# Shaping a minibinder against a sugar transporter subunit

The target was subunit IIB of a PTS sugar transporter from Vagococcus, possibly a single domain of the protein.

Target sequence: MYRIMLACAGGMSTSLLATSMRKAGDEMGIEMTVAAMPVGNVAAVREDIDILLIGPQVRYQIEQVKKIYQELPVTVQVIDSLDYGRMLGEKVLKQALETYKLERGRD

The starting design, a minibinder of 77 residues: GIEDAYLLLLYYLDGMADNNYQIARAFEYLYKLGKRLGDDDAAEFYKKQYEEYAKNVVDKSDSEDLEKVLAAVEEYV

Structure prediction before any mutation:
């Protein structure tokens, strides 16, 4: 069970990517959830997250977000700009899971 | 670069598009970008979005913001 949160600017594009990722996860038989929140909510909403993906349009906040999450068992990543623009939900999902396993496989 | 063109069109869709015509035109250009890259999956995804919004066009109001966005990405399509 992987709980994935997208922290983006919001809007239609975030919903499209989340839908693409959910479809990919279902087709791959992966137990996962994908939700979205505005990046401004990262300090207040920290529960039930394994993977936090930062939208490329707000990537300038990545170091601030990592500090907020540094004591939590949450992998924080920026979504590749081209993968986001191409709506490659499967690629985004696979890379997010790979990074999560690498970071958490020693725990 | 090309990723900036994608993100600019998506930024327009997220906050500036007012009607199905403007939305469809943005998806048309997203489709063209996918075709230019040889990315059949992205192109097919955006083509379906274009078709959905294009069939529901009632008002073809012009948008200066849309034309500026399309001009900025034109070299990539």
């Amino acid at each position: 069970m992987y709980r994935i949160m997208l922290a983006c600017a919001g809007g239609m594009s975030t919903s499209l990517l989340a839908t693409s990722m959910r479809k990919a996860g279902d087709e791959m038989g992966i137990e996962m959830t994908v939700a979205a929140m505005p990046v401004g909510n990262v300090a207040a909403v920290r529960e039930d997250i394994d993977i936090l993906l930062i939208g490329p349009q707000v990537r300038y906040q990545i170091e601030q977000v990592k500090k907020i999450y540094q004591e939590l068992p949450v992998t924080v990543q920026v979504i590749d700009s081209l993968d986001y623009g191409r709506m490659l939900g499967e690629k985004v999902l696979k890379q997010a899971l790979e990074t999560y396993k690498l970071e958490r496989g020693r725990d | 670069g090309i990723e900036d063109a994608y993100l600019l069109l998506l930024y327009y869709l997220d906050g500036m598009a007012d009607n199905n015509y403007q939305i469809a035109r943005a998806f048309e250009y997203l489709y063209k970008l996918g075709k230019r890259l040889g990315d059949d999956d992205a192109a097919e995804f955006y083509k379906k979005q274009y078709e959905e919004y294009a069939k529901n066009v009632v008002d073809k109001s012009d948008s200066e913001d849309l034309e500026k966005v399309l001009a900025a990405v034109e070299e990539y399509v």

On one side of the target's site, a loop carrying G10 and G11 led into a helix bearing M12, S13 and L16. Another loop supplied P56 and Q57, and a largely helical stretch from S81 to L88 offered nonpolar surface around the positively charged R86.

Every structure and binding effect below is a computed estimate, and none was measured. Each step edited the best design so far, the incumbent, and was compared with it.

## The first helix and the periphery

Step 1 changed Y to F at position 6, in the binder's first helix. With this edit, the complex was predicted to form far more readily. Both rings lay against the target's L82, G85 and R86, and binder L37 gained a contact with target R86. Phenylalanine is tyrosine without the hydroxyl, so the edit may have spared the cost of partly burying a polar group. The F6 design became the incumbent.

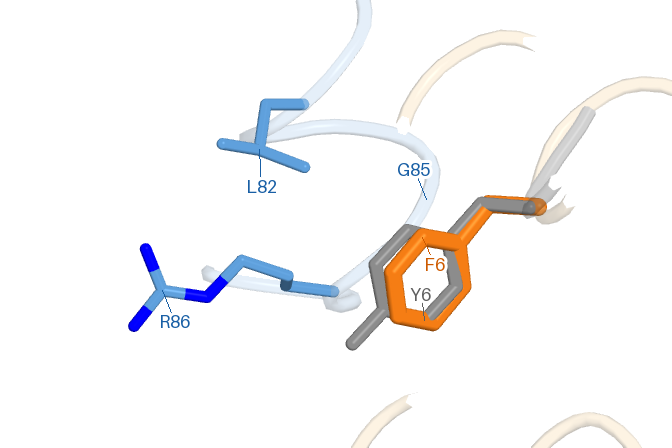
Y to F at position 6, with the old side chain in gray, the new one in orange and the target's L82, G85 and R86 in blue. In every panel, a dashed line is a polar contact in that particular model; the text goes by what most predictions agree on, which may be fewer bonds.

Step 2 changed D to E at position 59, in a binder loop. Our model estimated that binding hardly changed. Neither acid made lasting contact with the target, so the extra reach apparently had nothing to act on. The incumbent stayed.

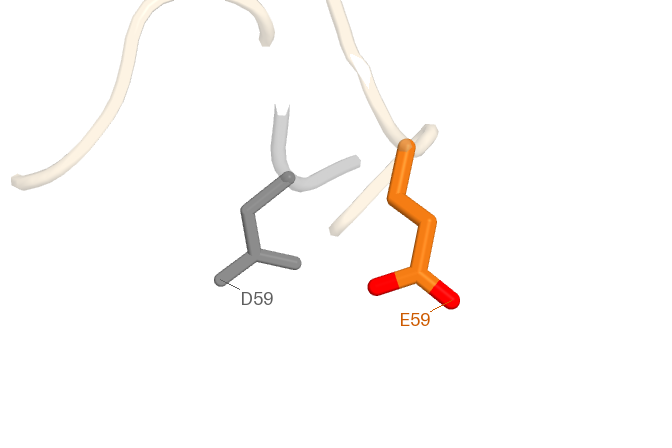
D to E at position 59, with no target residue near enough to draw.

In step 3, introducing E to D at position 3 left the predicted affinity about the same. At this first-helix position, both acids rested on the target's S81 and L82, suggesting that the shorter one reached far enough. The binder kept E3.

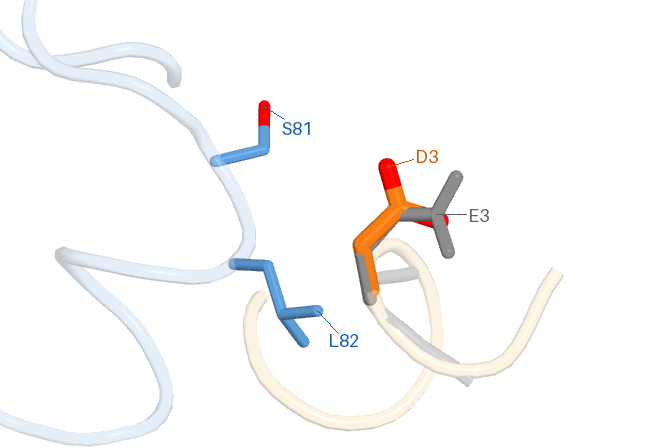
E to D at position 3, beside the target's S81 and L82.

Step 4 changed L to I at position 7, a turn along the helix, and the complex was expected to form about as readily. Leucine had touched the target's P56 and S81 and made a backbone hydrogen bond to Q57. Isoleucine lacked that bond but lay against target P56, Q57, S81 and Y84, perhaps an even trade. The edit was not kept.

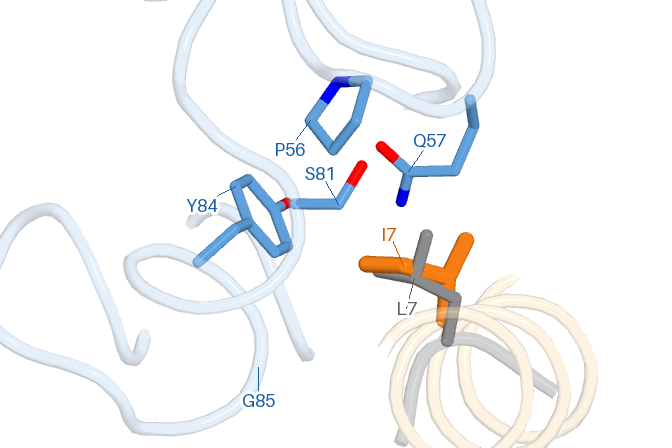
L to I at position 7, among the target's P56, Q57, S81, Y84 and G85.

Step 5 changed D to N at position 14, farther along the first helix. Our model estimated that this greatly diminished binding. The aspartate had sat against the target's G11 and S13, hydrogen bonding to the backbone of M12 and S13 and to the S13 side chain. Backbone NH groups at the start of a helix often welcome a negative charge, which asparagine lacks. That explanation remained an inference, because the variant could not be placed reliably on the target. The binder kept D14.

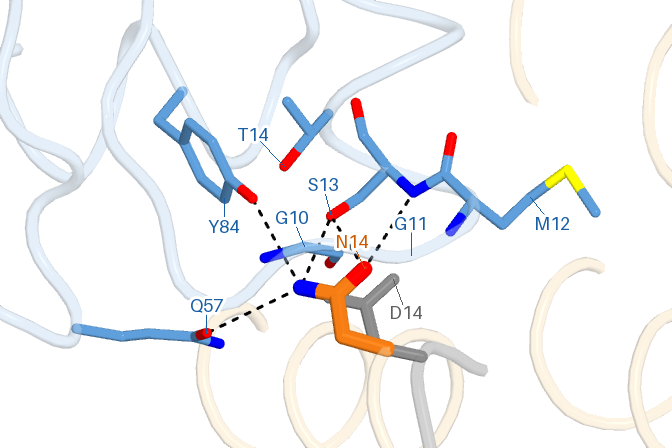
D to N at position 14, by the target's G10 to T14, Q57 and Y84.

## The third helix

In step 6, introducing F to I at position 45 increased the predicted affinity. In the binder's third helix, the phenylalanine had pressed against the target's L16 and M87, whereas isoleucine only grazed M87. Elsewhere, binder L7 picked up target Y84. The thinner local contacts did not explain the gain, though a smaller side chain may have let the helices settle better. I45 joined F6 in the incumbent.

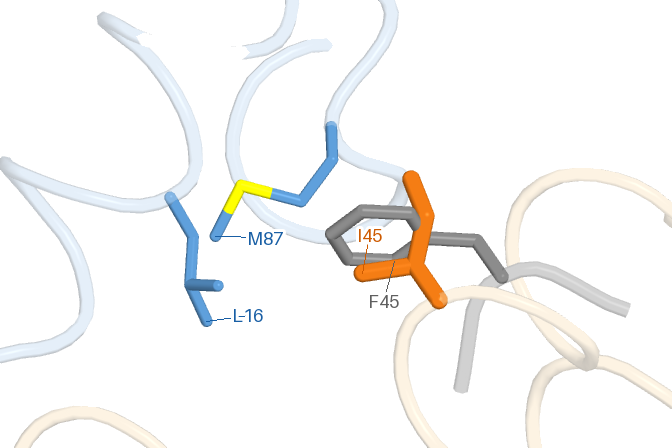
F to I at position 45, near the target's L16 and M87.

Step 7 changed N to K at position 56, and the complex was predicted to form about as readily as before. Neither side chain at this third-helix position engaged the target consistently, so the new charge presumably found no partner. The edit was dropped.

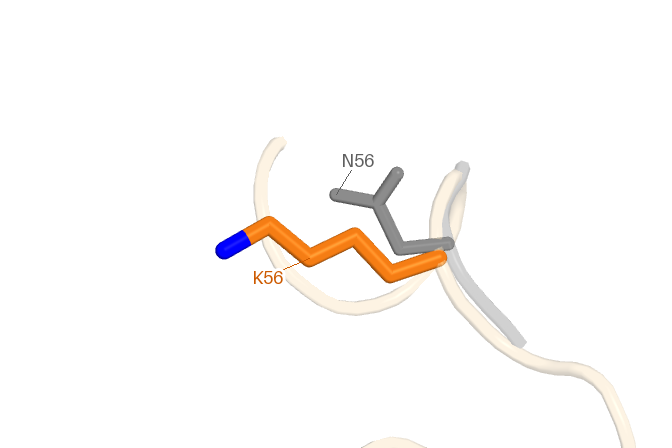
N to K at position 56, with no target residue within drawing range.

## Around the target's loops and away from the site

Step 8 changed Y to D at position 11, in the first helix. Our model estimated essentially unchanged binding. The tyrosine had no persistent partner, while aspartate touched the target's Q57 and hydrogen bonded to it. Binder L7, meanwhile, lost target Y84. These changes may have cancelled, or the new bond may have been worth little more than one to water. The incumbent stood.

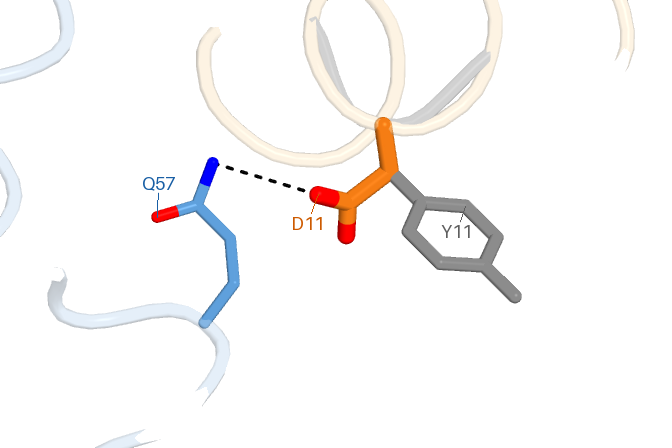
Y to D at position 11, next to the target's Q57.

In step 9, introducing D to S at position 14 sharply decreased the predicted affinity. Serine merely brushed the target's A9, G10 and G11, and the hydrogen bonds to target M12 and S13 disappeared. Binder F6 also lost target R86. Short and neutral, serine seemed unable to stand in for the carboxylate, and it was discarded.

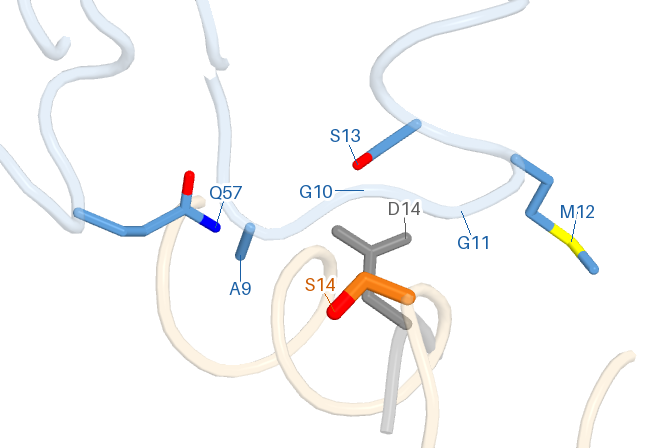
D to S at position 14, with the target's A9 to S13 and Q57.

Step 10 combined D to E at position 18, in a loop, with Y to K at position 50, in the third helix. The complex was expected to form about as readily. Neither position held a stable contact with the target before or after, which probably explained the indifference. Neither edit was carried forward.

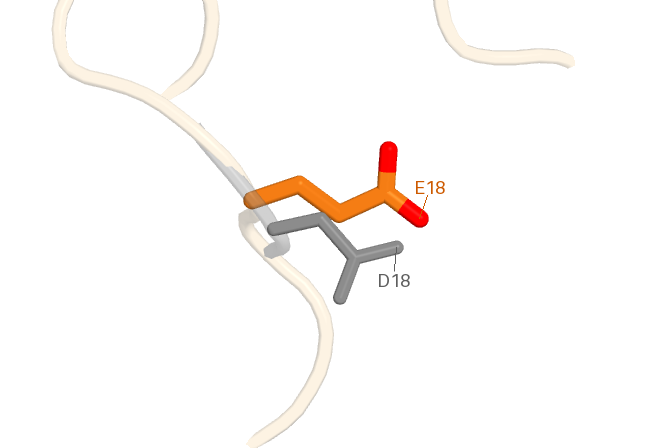
D to E at position 18, with no target residue close enough to appear.

## The surface around the target's R86

Step 11 paired F to D at position 6 with L to T at position 10. Our model estimated a large loss of binding. In the incumbent, F6 had covered the target's L82, G85 and R86, while L10 met the target's S13, Y84 and M87. The variant had no trustworthy bound arrangement. Smaller, more polar side chains probably spoiled the first helix's nonpolar face, though the two effects could not be separated. Both edits were rejected.

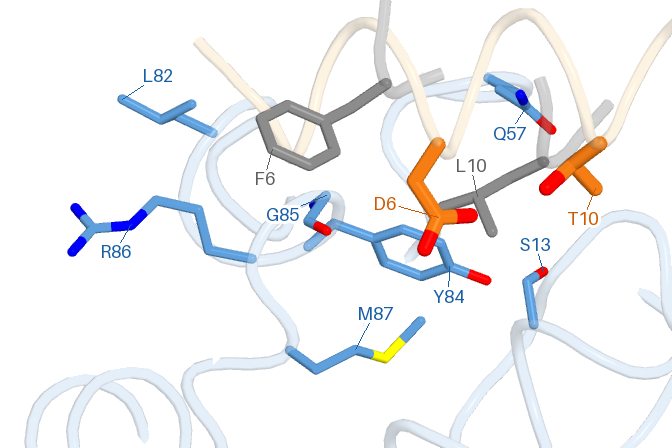
F to D at position 6 and L to T at position 10, overlaid on the earlier design's pose near target S13, L82 and Y84 to M87.

In step 12, introducing D to W at position 39 and A to Y at position 42 greatly decreased the modelled affinity. The binder's loop residue D39 had formed a salt bridge with target R86, and A42, in the third helix, had nestled against the same arginine. Where this variant sat was uncertain. Lost charge pairing, crowding by large rings or both could have been responsible. The incumbent remained.

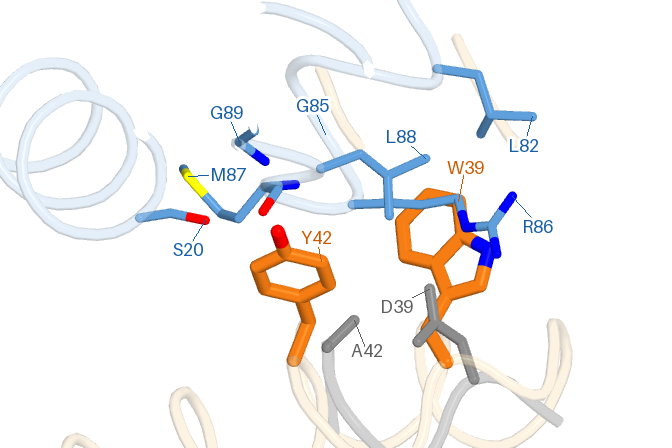
D to W at position 39 and A to Y at position 42, overlaid on the earlier design's pose near target S20, L82 and G85 to G89.

## The first helix and the target's Q57

Step 13 combined F to Y at position 6 with Y to H at position 11, and the complex was predicted to form far less readily. The restored tyrosine still met the target's L82, G85 and R86, and position 11 remained unengaged. Binder D39 added a packing contact with target R86, while binder L7 lost target Y84. Step 1 pointed to the returning hydroxyl as the likely cause, although histidine was never tested alone. Neither edit was kept.

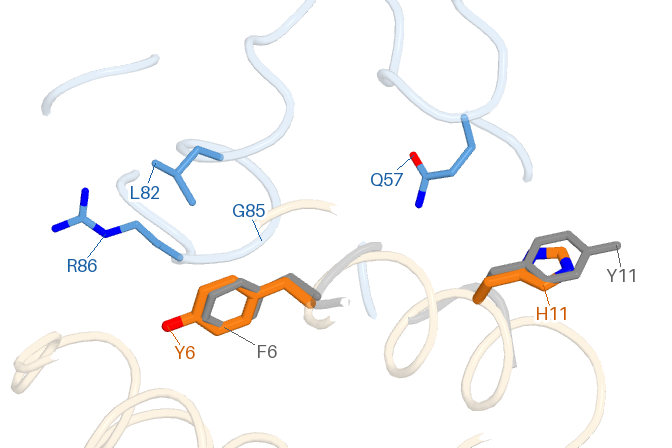
F to Y at position 6 and Y to H at position 11, with the target's Q57, L82, G85 and R86.

Step 14 changed L to K at position 7. Our model estimated that this diminished binding. Leucine had fitted against the target's P56, S81 and Y84, but lysine only skimmed S81, and binder E3 lost target L82. A charged tip probably suited the proline and tyrosine rings less well than leucine or isoleucine did. The binder kept L7.

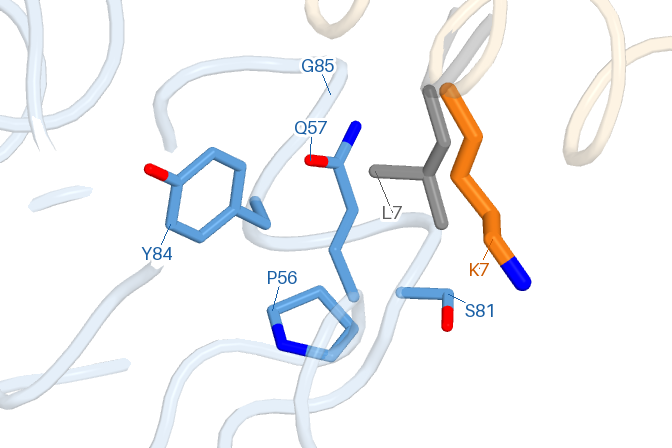
L to K at position 7, facing the target's P56, Q57, S81, Y84 and G85.

In step 15, introducing Y to Q at position 11 left the computed affinity roughly unchanged. Glutamine leaned on the target's Q57, where tyrosine had made no lasting contact. As in step 8, reaching that residue brought no evident reward, and the incumbent stayed.

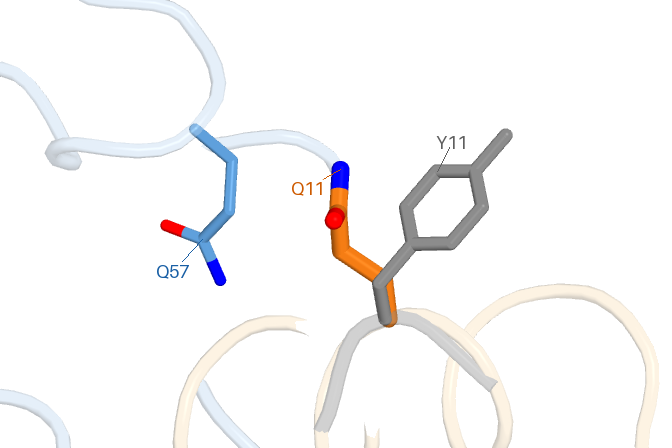
Y to Q at position 11, alongside the target's Q57.

Step 16 combined Y to S at position 11 with E to K at position 52, and the complex was predicted to form more readily. Serine gained a hydrogen bond to the target's Q57. Position 52, in the third helix, had no regular target contact in either form, although reversing a charge can act at a distance. Neither edit could be credited alone, especially as aspartate had also bonded to target Q57 without benefit. Both entered the incumbent.

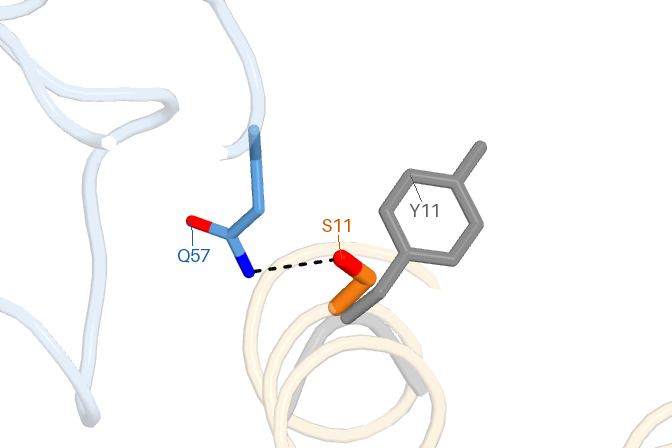
Y to S at position 11, near the target's Q57.

Step 17 revisited E to D at position 3 and L to I at position 7, now together. Our model estimated little change in binding. Aspartate kept the contacts with target S81 and L82, while isoleucine kept target P56, Q57 and S81 and added Y84. Binder S11 lost its hydrogen bond to target Q57, suggesting that the bond was dispensable or its loss was offset. The pair was set aside.

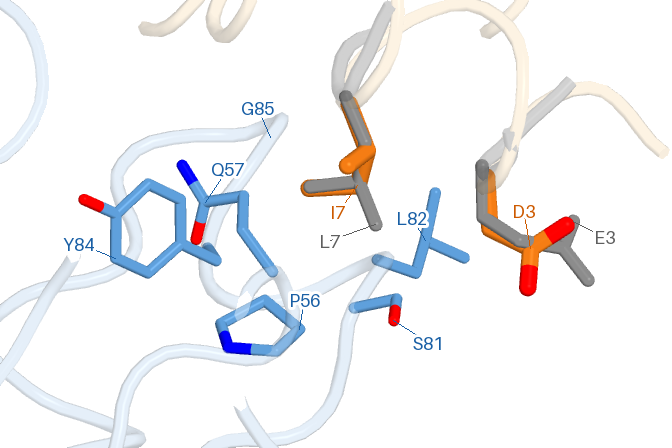
E to D at position 3 and L to I at position 7, with the target's P56, Q57, S81, L82, Y84 and G85.

## The binder's acidic contacts

In step 18, introducing D to N at position 14 and D to S at position 39 greatly decreased the predicted affinity. Asparagine hydrogen bonded to the backbone of the target's G10, M12 and S13 and to the S13 side chain. Serine touched target R86 without the salt bridge, and binder I45 gained contact with target M87. Either lost charge could have mattered, but alongside step 5 the result suggested that neutral hydrogen bonds could not replace the acid at position 14. Both edits were discarded.

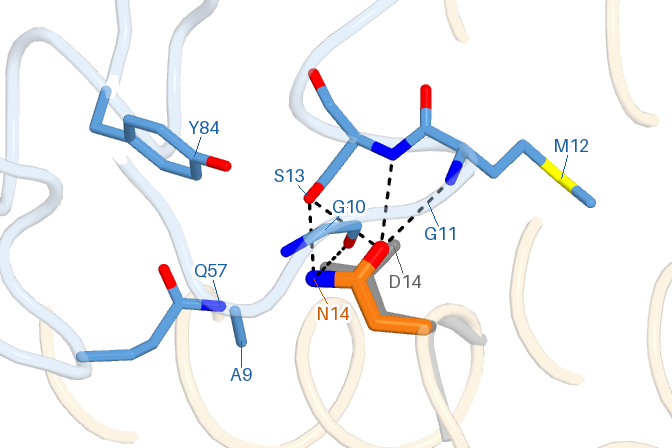
D to N at position 14, beside the target's A9 to S13, Q57 and Y84.

## The whole interface

The best design came from step 16. It carried Y to F at position 6, Y to S at position 11, F to I at position 45 and E to K at position 52. It was predicted to bind far better than the start, and its interface was modelled with confidence.

Final sequence: GIEDAFLLLLSYLDGMADNNYQIARAFEYLYKLGKRLGDDDAAEIYKKQYEKYAKNVVDKSDSEDLEKVLAAVEEYV

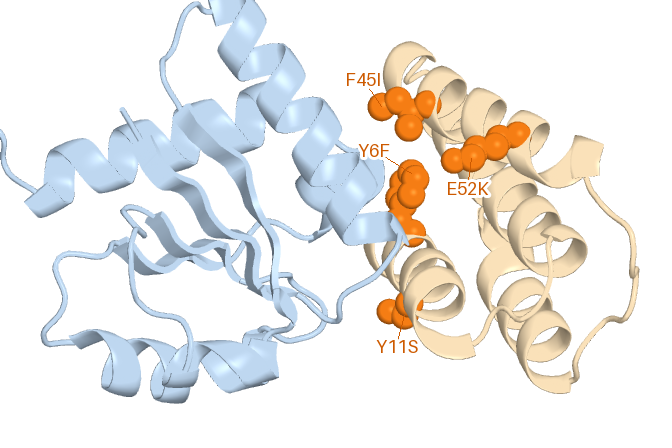
The final complex, with the target in pale blue, the binder in pale orange and side chains that differ from the start as orange spheres.

The predictions favored a first helix that joined an acidic anchor to a nonpolar face. The anchor was aspartate at position 14, bonded to the target's M12 and S13. The face had phenylalanine at position 6 against target L82, G85 and R86, leucine or isoleucine at 7 against target P56 and S81, and leucine at 10 against target Y84 and M87. Around target R86, they favored keeping an acid at 39 and a small residue at 42, although these positions, like 10, were only edited in pairs.

Isoleucine was preferred to phenylalanine at binder position 45, and S11 and K52 were favored together. The binder's L13, I23, F27 and Y53 surrounded target M12, and binder Y46 bonded to the backbone of target G85, but these went untested. Single edits at positions 3, 56 and 59 made little computed difference. The predictions argued against a neutral residue at 14, tyrosine at 6, lysine at 7, polar replacements at 6 and 10 together, and large rings at 39 and 42 together.